Biochemist: The target is small ribosomal subunit protein uS15 from Mycoplasma genitalium.

Target sequence: MKIDKEQIIKAHQLHKNDVGSVQVQISILTDQIKKLTDHLLANKKDFISKRGLYTKVSKRKRLLKYLKERNIETYRDLIKNLNLRG

Starting nanobody: EVQLVESGGGLVQPGGSLRLSCAASGFTLSKYAISWVRQAPGKGLEWIGVIISSGSTVYNPSLKSLVTISRDNSKNTLYLQMNSLRAEDTATYYCARINDSPGGPVDLTPYIWGQGTTVTVSS

Computed backbone of the complex, before any changes:
Amino acid sequence: MKIDKEQIIKAHQLHKNDVGSVQVQISILTDQIKKLTDHLLANKKDFISKRGLYTKVSKRKRLLKYLKERNIETYRDLIKNLNLRG
Amino acid sequence: EVQLVESGGGLVQPGGSLRLSCAASGFTLSKYAISWVRQAPGKGLEWIGVIISSGSTVYNPSLKSLVTISRDNSKNTLYLQMNSLRAEDTATYYCARINDSPGGPVDLTPYIWGQGTTVTVSS
Repeated sequence: MKIDKEQIIKAHQLHKNDVGSVQVQISILTDQIKKLTDHLLANKKDFISKRGLYTKVSKRKRLLKYLKERNIETYRDLIKNLNLRG
Repeated sequence: EVQLVESGGGLVQPGGSLRLSCAASGFTLSKYAISWVRQAPGKGLEWIGVIISSGSTVYNPSLKSLVTISRDNSKNTLYLQMNSLRAEDTATYYCARINDSPGGPVDLTPYIWGQGTTVTVSS
């Protein structure tokens, strides 16, 4: 069976009021934050990457707040699964 | 050559269990976020869950009681364990690599996906 690229993209895309899409975004941000943090431990003077890290941490915080207000049980599960302090 | 190959599909009875595999070649699986999706006959794609490079997993809330994603880094393979299977779980299951590059925006578009493995839940 030939997979339609647009269908795969749609399955992962954000939808208005879609808690699942917010979970995926927070998960990817957490992955990116980890990778940037590791990079900065080895490259402490890379101020461009440091600014990028701060931006991603701020975005994740906003999305976590949104998720908490929308669905507290999913928020709690996500915090546990990603090993975050909520 | 970078590839993902799904396997382990087949016929299973309702209430049964099945473990699907997603073997990666040409890249280190544990360095990327990988998702599972499925497509039931005549329906659109449905997201199942994602595993990020740390090994943490996050699931579609409607499916989280049925599925578990795991990873064996020594075999460069991702697994989807499915339990208490129902007829509506009949689908082709795919794994897909998501772009989680640290310098980019959050981009949920998969770059690479496999050909799929078919699961049929029937008496």

Every structure and every shift in binding here comes from computation, not measurement.

Numbering each chain sequentially, what happens with Ile52 to Val in the nanobody's CDR2?

Structural biologist: Predicted affinity is lower, so the starting design remains the incumbent. Valine, one carbon shorter, still rests against the target's Ser27 and Asp31. Binder Ala33 now reaches target Ile28, but binder Ser56 loses touch with target Leu82, suggesting a loosened CDR2.

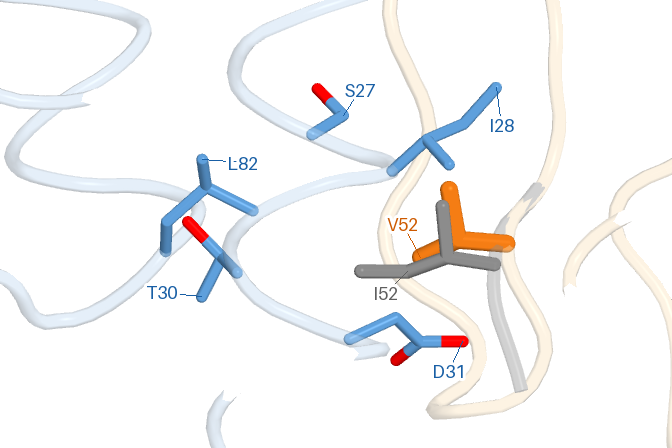
Ile52 to Val, with the old side chain gray, the new one orange, and target residues including Ser27 and Asp31 blue. Only one of the repeated predictions is pictured each time, with dashes for its possible hydrogen bonds; some don't hold up in repeat predictions, and the text doesn't count them.

Biochemist: What about Val106 to Thr in CDR3?

Structural biologist: Predicted affinity is about the same, and the incumbent stays. Valine lies against the target's Gln25, Ile28 and Leu29. Threonine keeps only Leu29 of these but hydrogen-bonds to target Lys59, which may offset the lost packing and some lost backbone hydrogen bonds in CDR3.

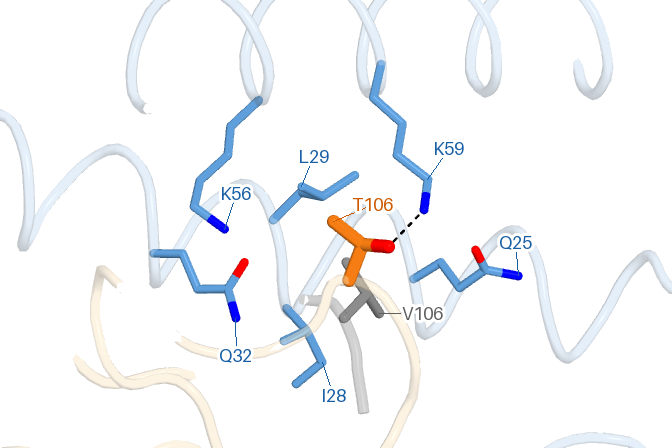
Val106 to Thr, with target Gln25, Ile28, Leu29 and Lys59.

Biochemist: And Ile52 to Thr together with Tyr59 to Val, both in CDR2?

Structural biologist: The pair is predicted to impair binding and is dropped. Threonine still meets target Ser27 and Asp31, but position 59 loses its backbone hydrogen bond to target Gln23. Binder Ser56 also lets go of target Asn81 and Leu82. New hydrogen bonds from binder Ser53 and Ser54 apparently don't compensate, and either replacement could be responsible.

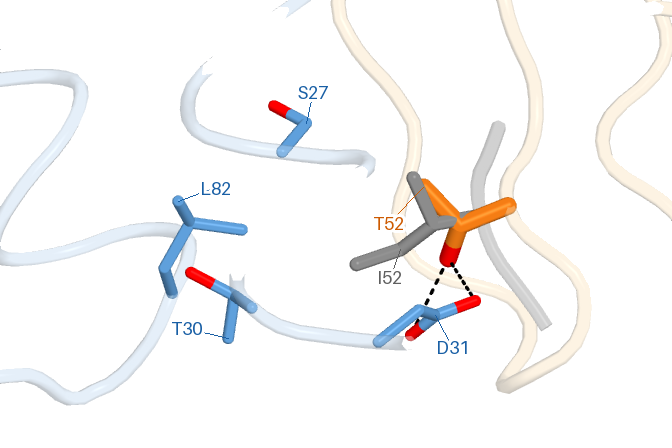
Ile52 to Thr, with target Ser27, Thr30, Asp31 and Leu82.

Biochemist: How does Ser53 to His fare in that loop?

Structural biologist: It is expected to reduce affinity, so serine stays. Serine hydrogen-bonds to target Asp31 through both backbone and hydroxyl. Histidine keeps the backbone bond and leans on target Lys35, but gives up the side-chain bond. A small donor probably suits that carboxylate better.

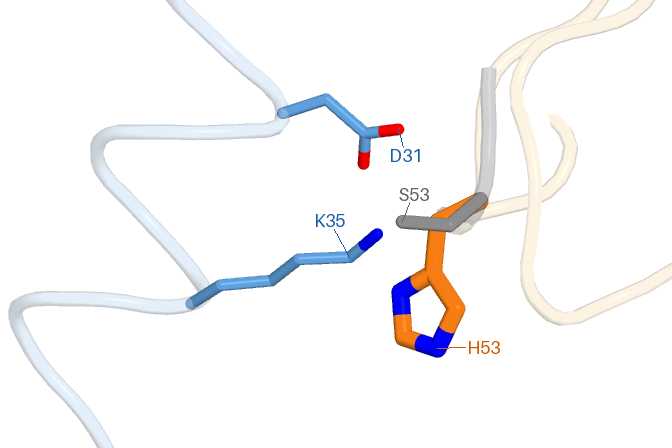
Ser53 to His, beside target Asp31 and Lys35.

Biochemist: What of Thr57 to Ile in CDR2 with Ile98 to Leu in CDR3?

Structural biologist: This variant is predicted to improve binding and becomes the incumbent. Leucine touches target His12 and Ile28, as isoleucine does, while position 57 goes from a backbone hydrogen bond with target Asn81 to merely grazing it. Binder Trp47 gains packing against target Gln23, and binder Asp100 against target Asp31. The interface may settle more snugly, but neither replacement can be credited alone.

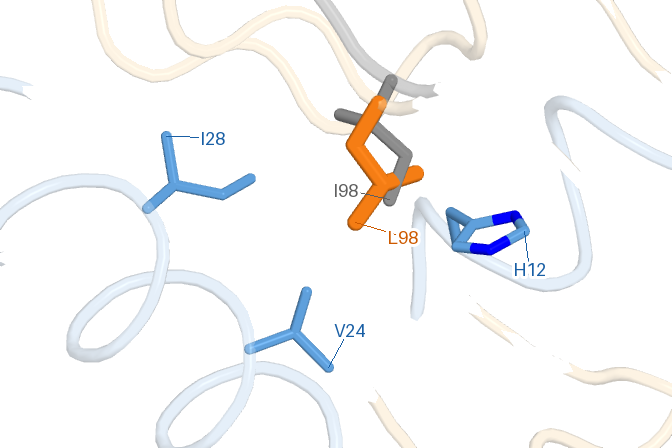
Ile98 to Leu, with target His12, Val24 and Ile28.

Biochemist: On that background, what does Val58 to Leu do in CDR2?

Structural biologist: Predicted affinity is lower, and valine is retained. Valine sits against the target's Gln23, Leu78 and Leu82; leucine holds the leucines but misses Gln23. Branching farther from the backbone may fit this spot less well.

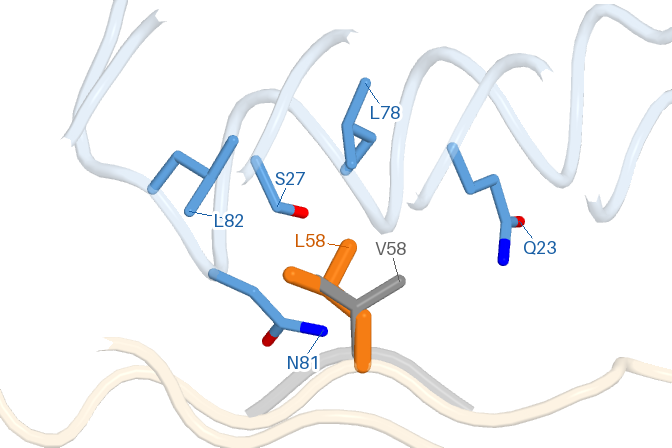
Val58 to Leu, among target Gln23, Leu78 and Leu82.

Biochemist: And Tyr111 to Asp in CDR3?

Structural biologist: Predicted affinity is essentially unchanged, so the incumbent stands. Neither residue makes lasting contact with the target, which probably explains why exchanging an aromatic ring for a charge matters so little.

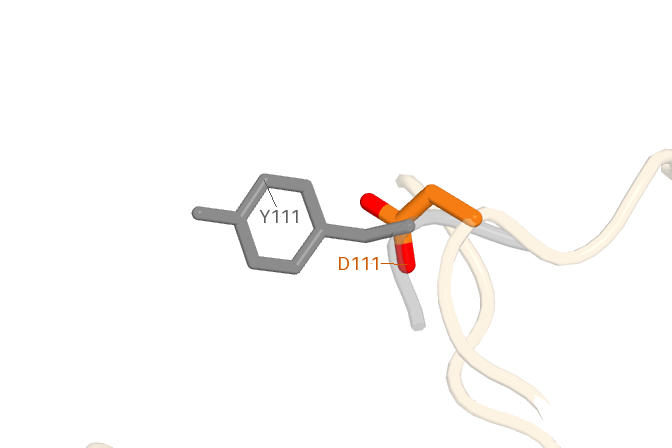
Tyr111 to Asp, with no target residue near enough to draw.

Biochemist: What happens with Val58 to Thr?

Structural biologist: Predicted affinity stays about level, and valine remains. Threonine has valine's shape but carries a hydroxyl. It keeps target Gln23 and Leu78, and trades packing against Leu82 for a hydrogen bond to target Ser27, apparently an even exchange.

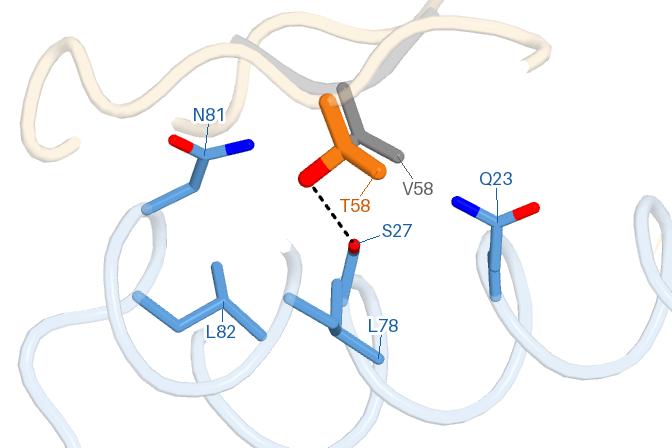
Val58 to Thr, with target Gln23, Ser27, Leu78 and Leu82.

Biochemist: How does Ile52 to Val behave with Ile57 and Leu98 in place?

Structural biologist: It is expected to reduce affinity sharply and is discarded. In this incumbent, Ile52 reaches target Thr30 as well as Ser27 and Asp31. Valine exchanges Thr30 for target Ile28. Despite some gains elsewhere, binder Trp47 loses target Gln23, and binder Ser56 loses target Asn81 and Leu82. Isoleucine's extra carbon seems to help seat the loop.

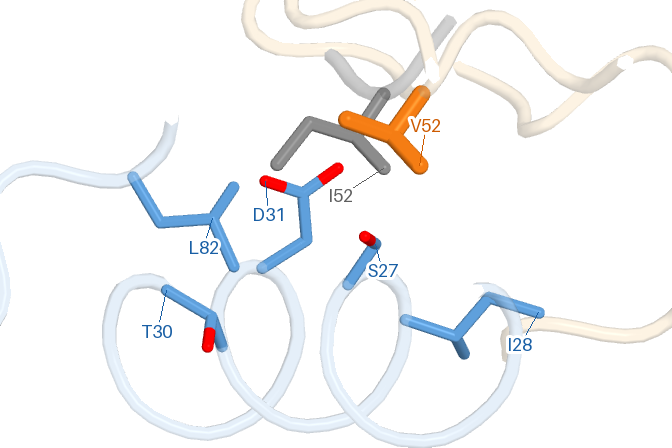
Ile52 to Val, with target Ser27, Ile28, Thr30 and Asp31.

Biochemist: What about Val58 to Ile combined with Leu98 to Ile?

Structural biologist: Predicted affinity is lower, so neither is kept. Position 58 gains target Ser27 but loses Leu82, while position 98 keeps target Ile28 but loses His12. Binder Trp47, Ile52 and Asp100 also shed some packing. The two effects can't be separated.

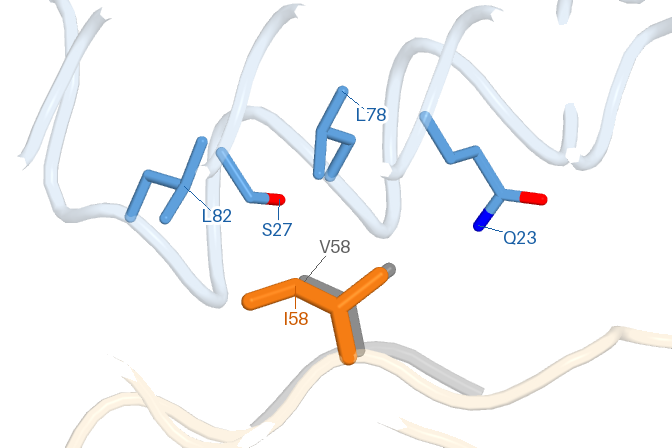
Val58 to Ile, with target Gln23, Ser27, Leu78 and Leu82.

Biochemist: And Ser56 to Tyr in CDR2 with Ser101 to His in CDR3?

Structural biologist: That combination is predicted to impair binding, leaving the incumbent in place. Tyrosine spreads over target Leu78, Asn81 and Leu82 but forfeits serine's hydrogen bond to the Asn81 backbone, and binder Val58 loses Leu78. Position 101 keeps its backbone bond to target Gln32. Crowding by the tyrosine is plausible, though histidine may contribute.

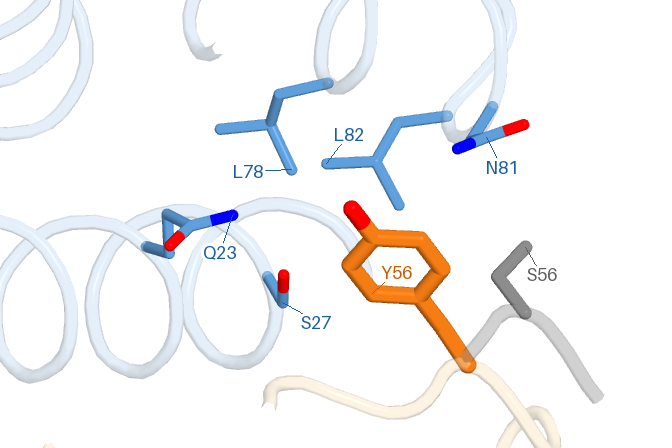
Ser56 to Tyr, near target Leu78, Asn81 and Leu82.

Biochemist: What does Ser56 to Gly do?

Structural biologist: It is expected to enhance affinity, making this variant the incumbent. Serine's hydrogen bond to target Asn81 and its packing against Leu82 give way to glancing contact, so the contacts don't explain the gain. Perhaps glycine lets the turn adopt a less strained shape.

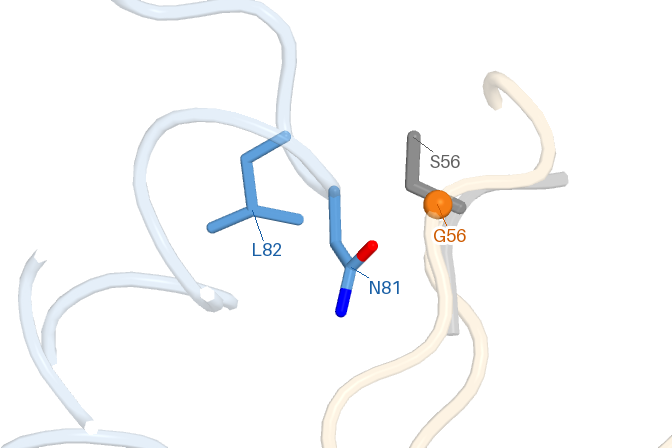
Ser56 to Gly, beside target Asn81 and Leu82.

Biochemist: And from there, Gly56 to Leu?

Structural biologist: Predicted affinity is much lower, so glycine stays. Leucine presses against target Leu82, which glycine only brushes. Although other contacts form, binder Lys31 loses its backbone bond to target Lys35, and binder Trp47 and Ile52 lose target Gln23 and Thr30, respectively. Bulk here may shift how the nanobody sits.

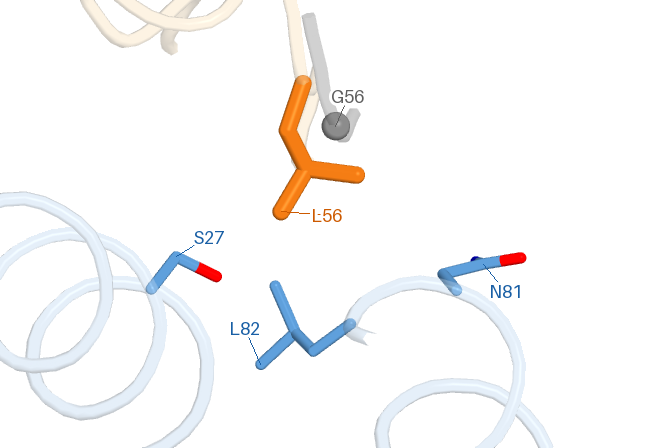
Gly56 to Leu, with target Ser27, Asn81 and Leu82.

Biochemist: How about Leu108 to Ile in CDR3?

Structural biologist: Predicted affinity is higher, and this becomes the incumbent. Both side chains contact the target's Val24 and Gln25, but isoleucine leaves His12 and Gln13 for Ser21. Next door, binder Thr109 picks up target Ile8. Size and hydrophobicity hardly change, so the benefit probably comes from a better shape against the helix.

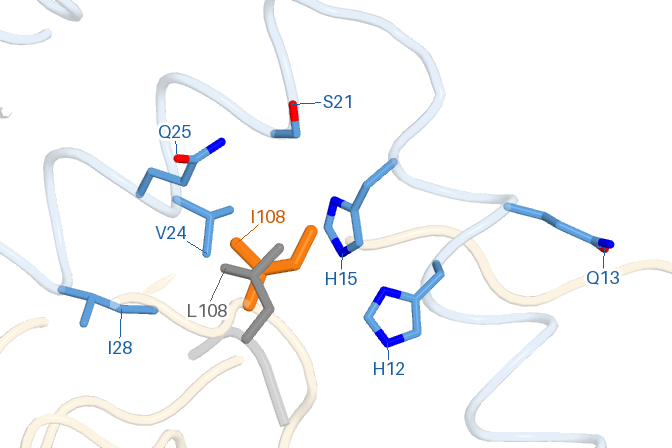
Leu108 to Ile, with target His12, Gln13, Ser21, Val24 and Gln25.

Biochemist: What follows from Asp100 to Arg plus Thr109 to Leu, also in CDR3?

Structural biologist: They are predicted to impair binding severely and aren't kept. In the incumbent, Asp100 forms a salt bridge with target Lys35, despite lying near the like-charged target Asp31, and Thr109 touches target Ile8. The variant can't be placed reliably on the target, so its contacts are unknown. Arginine might be repelled by Lys35, but the leucine could also be at fault.

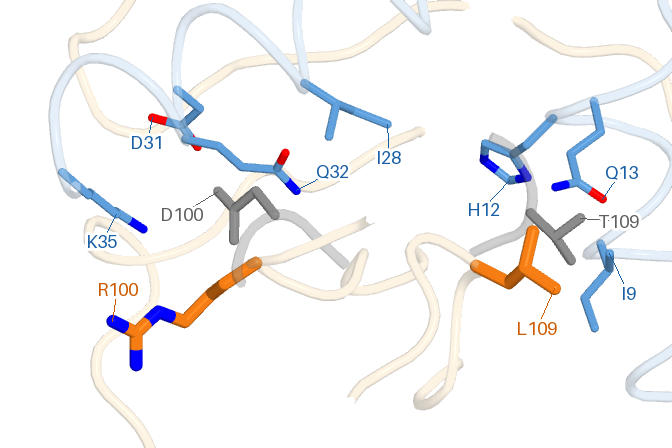
Asp100 to Arg and Thr109 to Leu, with target residues including Ile9, His12, Asp31 and Lys35.

Biochemist: And Val58 to Tyr?

Structural biologist: That is expected to reduce affinity greatly, and the incumbent holds. Valine here nestles against target Gln23 and Leu82, whereas with tyrosine no trustworthy arrangement of the complex emerges. The ring is probably too large for a site that accepts threonine but disfavors even leucine.

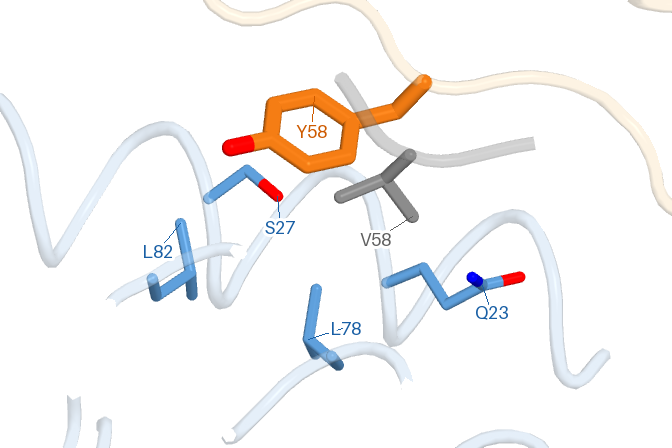
Val58 to Tyr, with target Gln23, Ser27, Leu78 and Leu82.

Biochemist: Which design comes out best overall?

Structural biologist: The one carrying Ser56 to Gly, Thr57 to Ile, Ile98 to Leu and Leu108 to Ile. Its predicted affinity is much higher than the starting design's, and its interface is modelled with confidence.

Final sequence: EVQLVESGGGLVQPGGSLRLSCAASGFTLSKYAISWVRQAPGKGLEWIGVIISSGGIVYNPSLKSLVTISRDNSKNTLYLQMNSLRAEDTATYYCARLNDSPGGPVDITPYIWGQGTTVTVSS

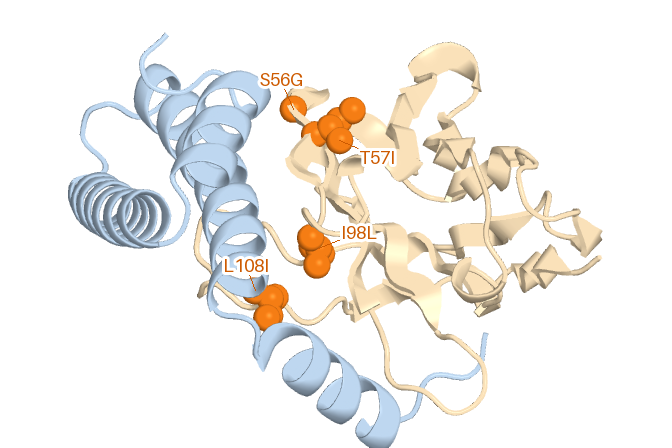
The final complex, with the target pale blue, the binder pale orange and side chains that differ from the start as orange spheres.

Biochemist: So what does this target want from a binder?

Structural biologist: The predictions favor compact, beta-branched side chains against its helices. In CDR2, that means isoleucine at 52, spanning target Ser27, Thr30, Asp31 and Leu82, and valine or threonine at 58, beside target Gln23. They also favor glycine at 56 and serine at 53, whose hydroxyl pairs with target Asp31.

In CDR3, they favor isoleucine at 108, against target Ser21, Val24 and Gln25, and accept valine or threonine at 106. Leu98 is supported only jointly with Ile57 in CDR2. The modelled interface also rests on framework packing by Leu45, Trp47 and Trp113, backbone hydrogen bonds from CDR3 to target Gln32, and salt bridges from binder Asp100 and Lys64 to target Lys35 and Asp77, respectively, though no variant isolates their contributions.

The predictions argue against shortening binder residue 52, putting histidine at 53, adding bulk at 56 or 58, and combining Arg100 with Leu109.